# Nanobody variants against Desulfovibrio HypA

The target was the hydrogenase maturation factor HypA from Desulfovibrio.

Target sequence: MHEISLVQSLLCMAEEEIFRRNCARLLMARVEYGALSGVVPKALQFCFDAMIQGTPHEGARLELACLPLRLRCPFCGRVFGGQDQDALHLPCPGCGELFGHIVEQGKELILSRLEIL

Starting nanobody (VHH), numbered sequentially along the chain: EVQLVESGGGLVQPGGSLRLSCAASGFIIRLYAMSWVRQAPGKGLEWIGVILVFGGTYYNPSLKSLVTISRDNSKNTLYLQMNSLRAEDTATYYCARIGGNYRGRDLGALDIWGQGTTVTVSS

Here is the predicted structure of the unmutated complex.
């Protein structure tokens, strides 16, 4: 499952920071993901909770924030998008162009904050 | 009873390689960060490295090219692979469990220790 590998990578990164700061355990991790990232938030949450059970990190929280899709039309420069990933396939609201929309935001997968003790 | 038992020590020639094993009982090794530490005759304890719960490894910079820490969760066993051994690597080697308050390279965070296995590097 893709989510298991993502959580493994996130937890490895978190443990690296805990080690570097001479800390003991994870309290909270915040992940920002784009609408086009392929992340299924409930699946990611379930994998995270399962993987930390029995470890010193048990009870840590995962915060998930969806970053909206932000597109730019290459012909008229109109910025559009939103939470709906289907906007990639819609005509530009400014000029009607169907193709070539530039994705300026929506593909991210970022560990953006850790709280550690 | 929680226990760690090291094995695999012995006499080895300079330039040789050796793999030490550390068998854990009474707890599940996958759930803890684990460390290797050594003590040369007449010297203090020297940290070798750590393997963290989710698989990251970190080593003493002076030993990084010579050692590899791994584990086999199905055998509940920690390993230390040592290569290109030198006379100064002669020591008693210990595996240890890191307690819930792990703090980097702080040896005081090691809560369960093995009895050690002795490695002698001489020609």

All structures and binding changes described here were predicted by a computational model, and none was measured.

## Variant 1: L31→H and R103→L

With L31→H in CDR1 and R103→L in CDR3, predicted affinity fell sharply from that of the starting design, which remained the template. L31 had rested against target G54 and R103 against target N22, both loop residues. The variant could not be placed reliably, and neither edit could be singled out.

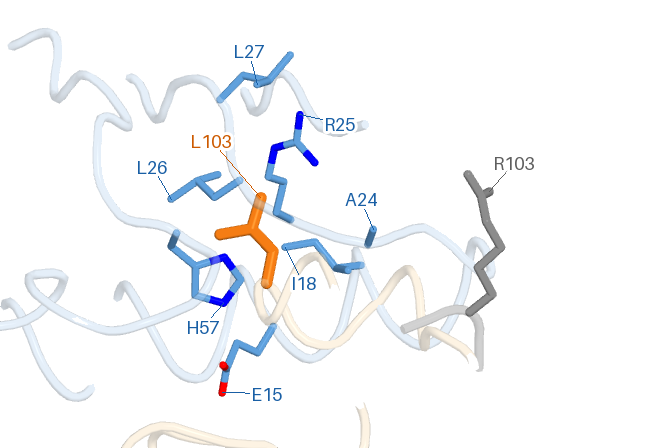
R103→L overlaid on the template's pose, with the old side chain gray, the new one orange and target residues, including A24 and R25, blue. In every panel, a dashed line is a polar contact in that particular model; some don't hold up in repeat predictions, and the text doesn't count them.

## Variant 2: V53→R and Y102→M

Pairing V53→R in CDR2 with Y102→M in CDR3 came out far behind in the prediction. V53 had touched target T55 and hydrogen-bonded through its backbone to target E15. Y102 had contacted target F19 and shared a backbone hydrogen bond with target A24. No dependable pose showed what replaced these contacts.

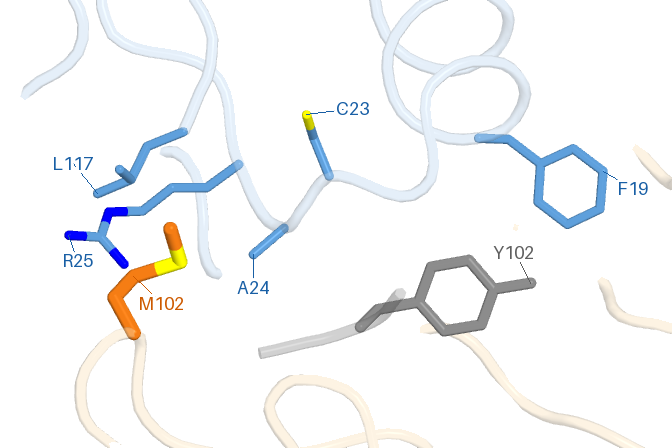
Y102→M overlaid on the template's pose, with target F19, C23 and A24.

## Variant 3: Y102→W and R103→T

The neighbouring CDR3 edits Y102→W and R103→T lowered predicted affinity greatly. They enlarged the ring that had met target F19 and shortened the side chain that had met target N22. Either could have spoiled the fit, but the pose was too uncertain to tell.

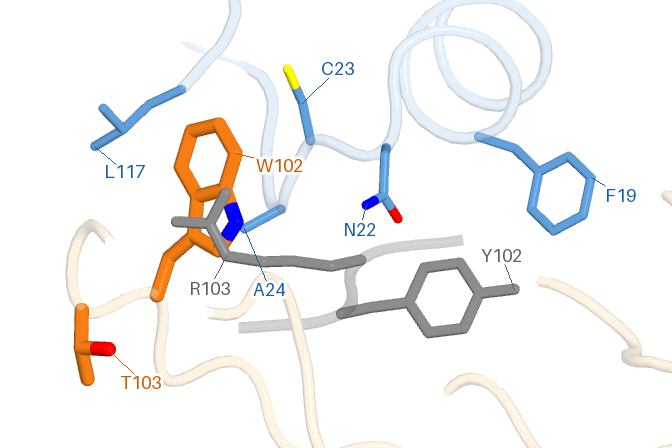
Y102→W and R103→T overlaid on the template's pose, with target F19, N22 and A24.

## Variant 4: G56→N

G56→N in CDR2 put the design far behind in the prediction. The glycine had held no stable contact with HypA and the variant had no reliable pose, so contacts did not explain the loss.

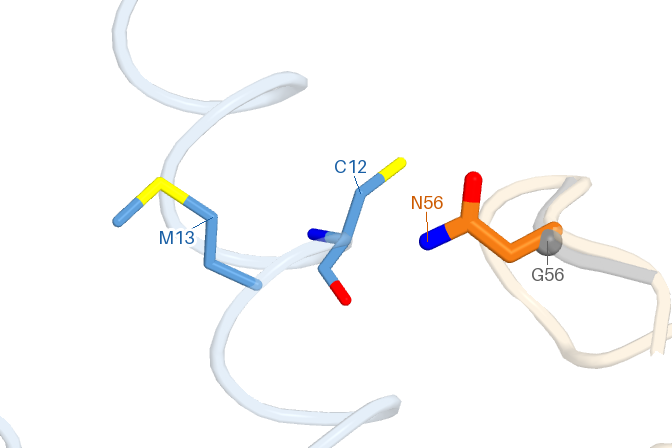
G56→N overlaid on the template's pose, with target C12 and M13.

## Variant 5: G100→R

Predicted affinity fell steeply with G100→R in CDR3. The glycine had only grazed target loop residues A24 and P56. A long, charged arginine may have been hard to accommodate there, though no trustworthy pose confirmed this.

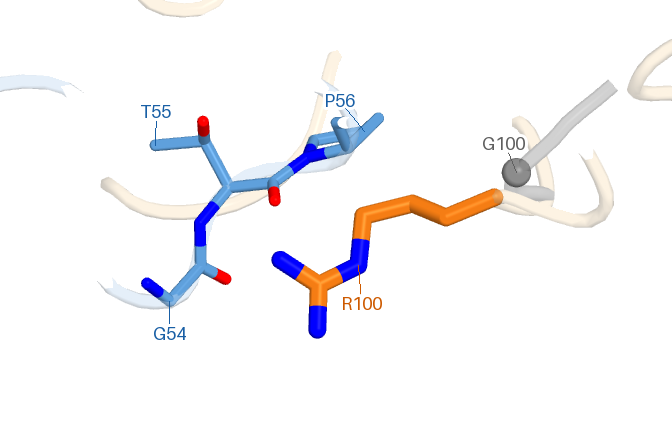
G100→R overlaid on the template's pose, with target G54, T55 and P56.

## Variant 6: G56→N and G104→V

When G56→N was combined with G104→V in CDR3, predicted affinity rose, and this variant became the template. N56 hydrogen-bonded to the backbone of target C12. G104 had made a backbone hydrogen bond to target N22, while V104 lay against target F19 on the helix. Binder R105 gained contact with target N22, and binder Y102 lost its hold on target F19 and A24.

Only G104→V separated this design from variant 4, so the valine made the difference when N56 was present, probably by covering the hydrophobic ring of target F19.

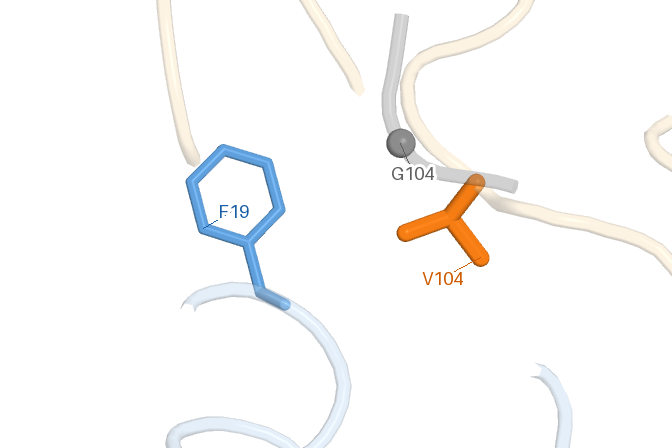
G104→V beside target F19, with the old binder overlaid on the new pose.

## Variant 7: L52→H and V53→T

The CDR2 edits L52→H and V53→T came out far behind the new template in the prediction. Both original residues had engaged target E15, and V53 had also touched target T55. The pose became uncertain, perhaps because more polar side chains suited this patch poorly.

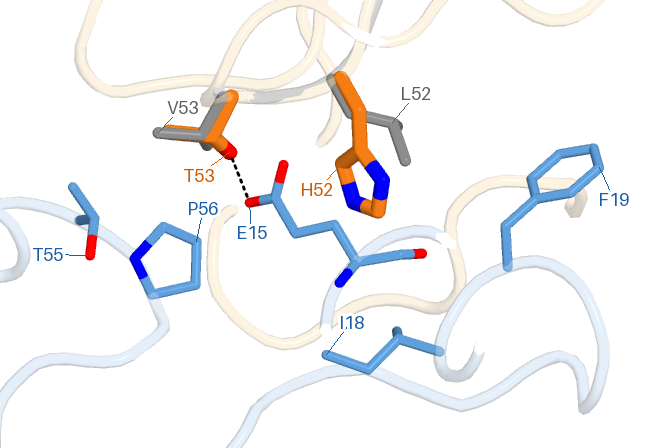
L52→H and V53→T with target E15, T55 and P56.

## Variant 8: V53→S and N56→G

A large fall in predicted affinity followed V53→S and N56→G in CDR2. Serine offered less nonpolar surface to target T55, and glycine lacked the amide that had bonded to target C12. Either loss could have mattered, and the model found no convincing pose.

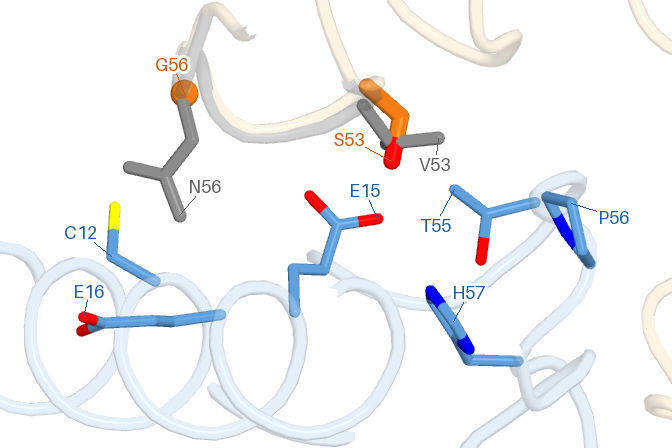
V53→S and N56→G overlaid on the template's pose, with target C12, E15 and T55.

## Variant 9: R30→V and A33→H

R30→V and A33→H in CDR1 came out ahead in the prediction, and both entered the template. R30 had brushed target M51 and T55, whereas V30 made no lasting contact. H33, unlike the alanine, lightly reached target E15, A24, P56 and H57, and binder V53 gained contact with target P56. Histidine may have filled a gap between the target's helix and loops, although this pair did not separate the two effects.

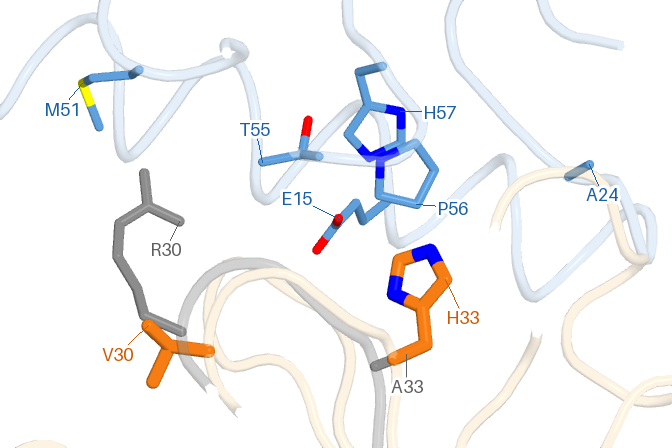
R30→V and A33→H with target E15, A24, M51, T55, P56 and H57.

## Variant 10: H33→Q

On its own, H33→Q in CDR1 sharply reduced predicted affinity. Of the histidine's light contacts, glutamine kept only target A24. Binder V104 lost a backbone hydrogen bond to target N22, although binder N56 gained packing against target C12. The flat, rigid ring apparently fitted this space better than a flexible amide.

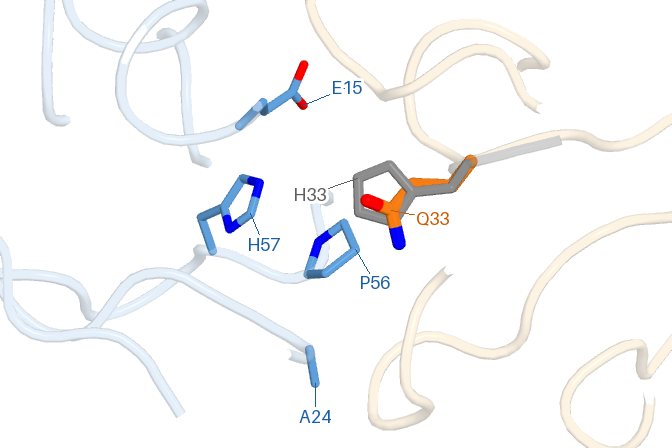
H33→Q with target E15, A24, P56 and H57.

## Variant 11: Y58→H and R103→L

Predicted affinity fell with Y58→H in CDR2 and R103→L in CDR3. H58 kept the contact with target F19 and, like binder N56, gained a hydrogen bond to target E16. L103 still lay against target N22 and C23. However, binder V104 and D106 lost their hydrogen bonds to target N22, which may have outweighed the gains on the helix.

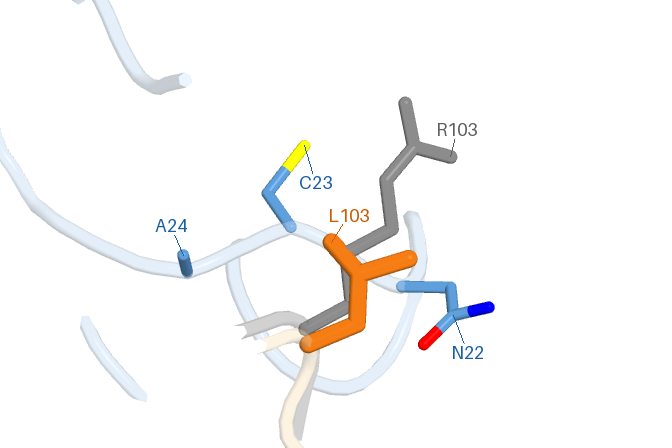
R103→L with target N22, C23 and A24.

## Variant 12: R105→F

R105→F in CDR3 came out behind in the prediction. Arginine had hydrogen-bonded to the backbone of target F19 and R20, packed against target F19 and N22, and bonded to that asparagine through its own backbone. Phenylalanine kept only the packing with target F19, and other binder residues lost contact with target I18, C23 and P56. The ring's inability to donate hydrogen bonds at the helix end probably contributed.

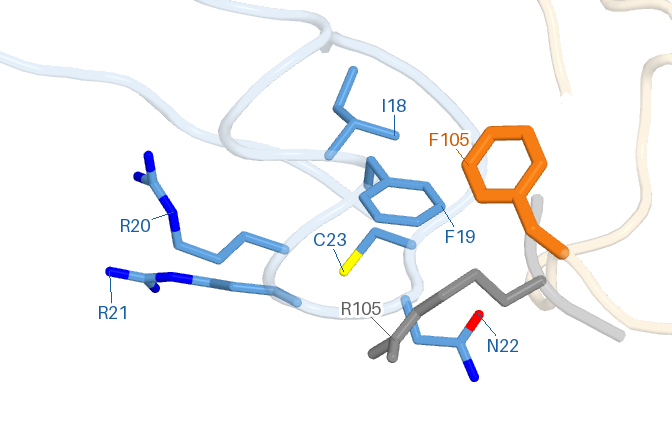
R105→F with target F19, R20 and N22.

## Variant 13: R105→G and D106→Y

Together, R105→G and D106→Y in CDR3 lowered predicted affinity greatly. Neither new residue held a stable contact, so the arginine's network and the hydrogen bond from D106 to target N22 both vanished. This likely loosened the loop's grip on the end of the helix.

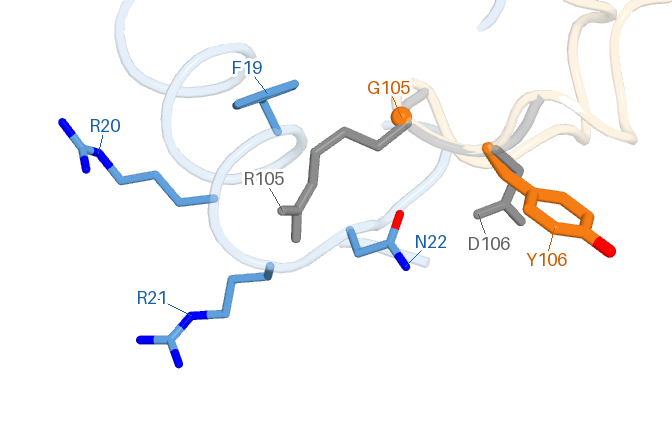
R105→G and D106→Y with target F19, R20, R21 and N22.

## Variant 14: Y102→G

Predicted affinity rose with Y102→G in CDR3, and the edit was carried forward. The tyrosine by now only skimmed target C23 and A24, as did the glycine, but binder H33 gained a hydrogen bond to the backbone of target A24. Removing a bulky, little-used ring may have let the binder's loops settle more closely.

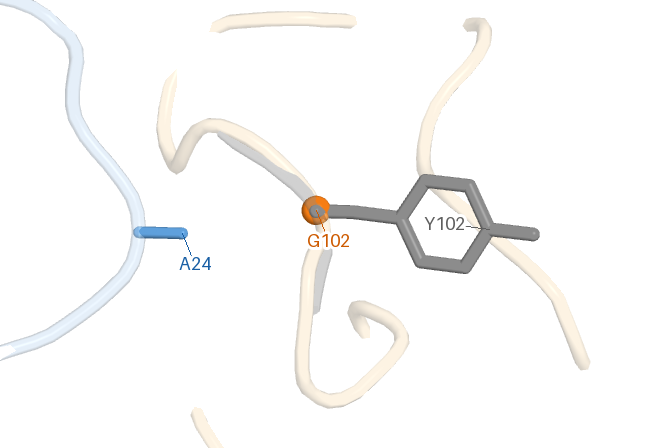
Y102→G beside target A24.

## Variant 15: L31→K and G55→R

L31→K in CDR1 with G55→R in CDR2 came out far behind in the prediction. L31 had leaned on target G54 and G55 had grazed target E15, but neither replacement kept a contact. The pose shifted, binder H33 lost its bond to target A24, and binder V53 lost its bond to target E15 and its packing with target P56. One or both long, charged side chains may have displaced the binder.

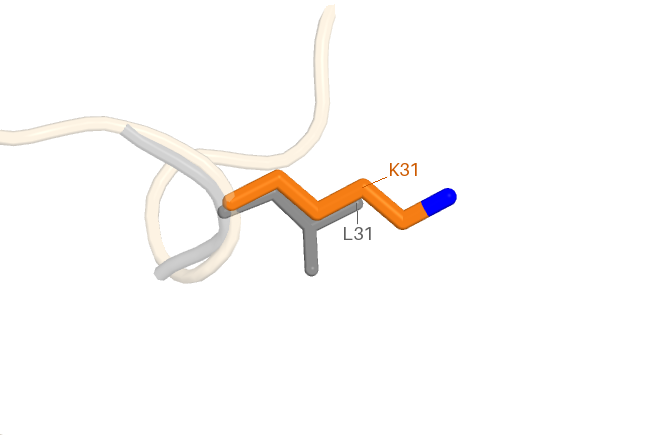
L31→K with the old binder overlaid on the new pose and no target residue near enough to draw.

## Variant 16: R103→Y and R105→Y

The CDR3 edits R103→Y and R105→Y brought a steep fall in predicted affinity. Y103 added target A24 to its contacts, and Y105 still lay against target F19 and N22. However, the hydrogen bonds of R105 disappeared, as did those from binder H33 to target A24 and binder D106 to target N22. Aromatic packing seemed a poor exchange for them.

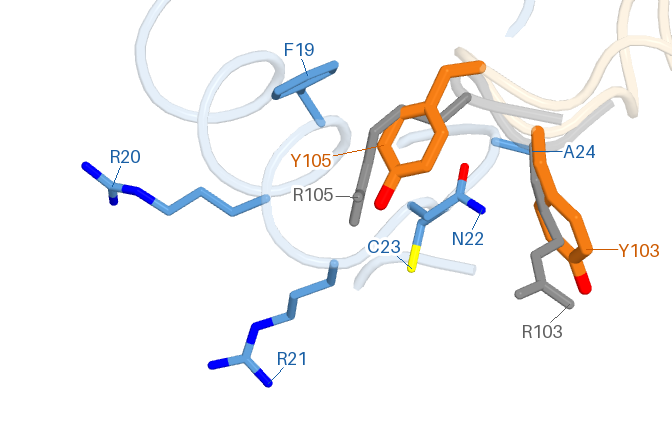
R103→Y and R105→Y with target F19, R20, N22, C23 and A24.

## Variant 17: F54→Y and V104→Y

With F54→Y in CDR2 and V104→Y in CDR3, the design came out behind in the prediction. Y54 kept most contacts and bonded to the backbone of target M51, but no longer packed against target Q8. Y104 additionally reached target E15 and A24, yet lost the valine's backbone bonds to target N22 and C23. Binder H33 and D106 also lost hydrogen bonds, suggesting that added bulk disturbed the fit along this target loop.

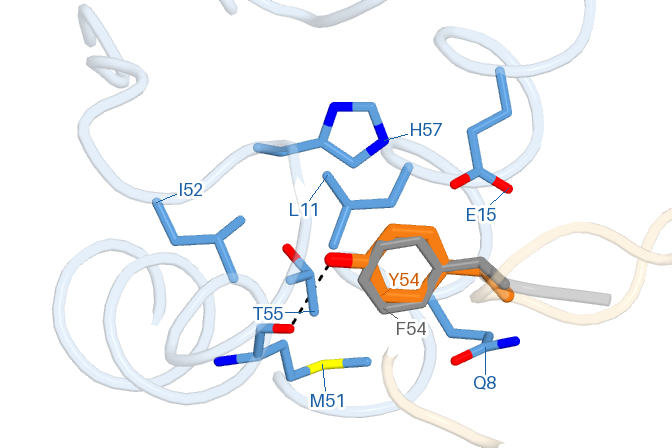
F54→Y with target Q8, L11, E15, M51 and H57.

## Variant 18: G100→Q and R105→L

G100→Q and R105→L in CDR3 left predicted affinity about level, and the template was kept. Where glycine had made only glancing contacts, Q100 bonded to the backbone of target G54 and lay against target T55 and P56. L105 retained the packing with target F19 and N22 and the backbone bond to the latter, but lost the arginine's side-chain bonds. Binder V50 also lost contact with target F19. Gains and losses plausibly cancelled.

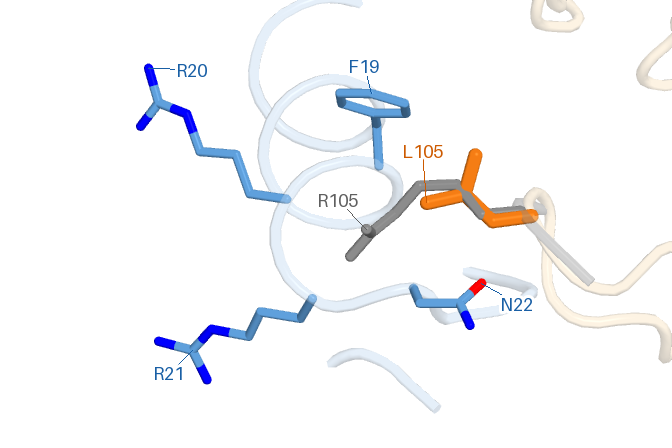
R105→L with target F19, R20 and N22.

## The final design

Variant 14 ranked best overall, far ahead of the start in the prediction. It carried R30→V, A33→H, G56→N, Y102→G and G104→V, and its interface was modelled with confidence.

Final sequence: EVQLVESGGGLVQPGGSLRLSCAASGFIIVLYHMSWVRQAPGKGLEWIGVILVFGNTYYNPSLKSLVTISRDNSKNTLYLQMNSLRAEDTATYYCARIGGNGRVRDLGALDIWGQGTTVTVSS

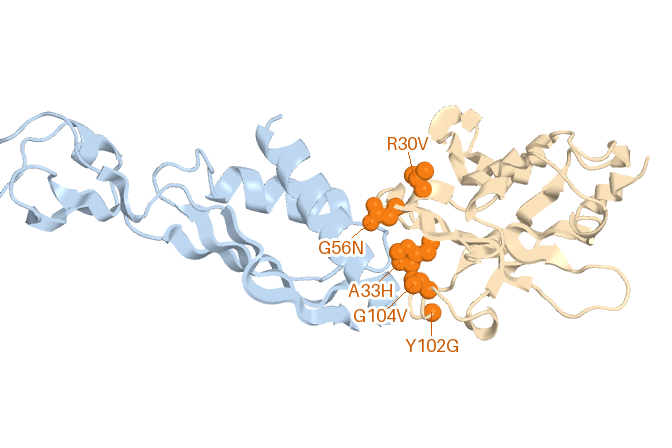
The whole final complex, with HypA pale blue, the nanobody pale orange and side chains that differ from the start as orange spheres.

## What the predictions favored against HypA

Along the target helix, the predictions favored nonpolar cover. Binder V50, Y58, V104 and framework W47 surrounded target F19, while binder L52, V53 and F54 gathered around target E15, the last two bonding to it through their backbones. Binder N56 bonded to target C12, but was tolerated only alongside V104.

At the helix end and the following loop, hydrogen bonds were favored, with histidine at binder position 33 reaching target A24, and valine at 104, arginine at 105 and aspartate at 106 holding target N22. With V104 and H33 in place, glycine suited binder position 102 better than tyrosine.

The predictions disfavored glutamine at binder position 33, arginine at 100 and phenylalanine at 105, although leucine at 105 broke even when paired with Q100. On the weaker evidence of paired edits, they also argued against polar or charged replacements for binder L31, L52 and V53, replacing R103, and tyrosine at positions 104 to 106.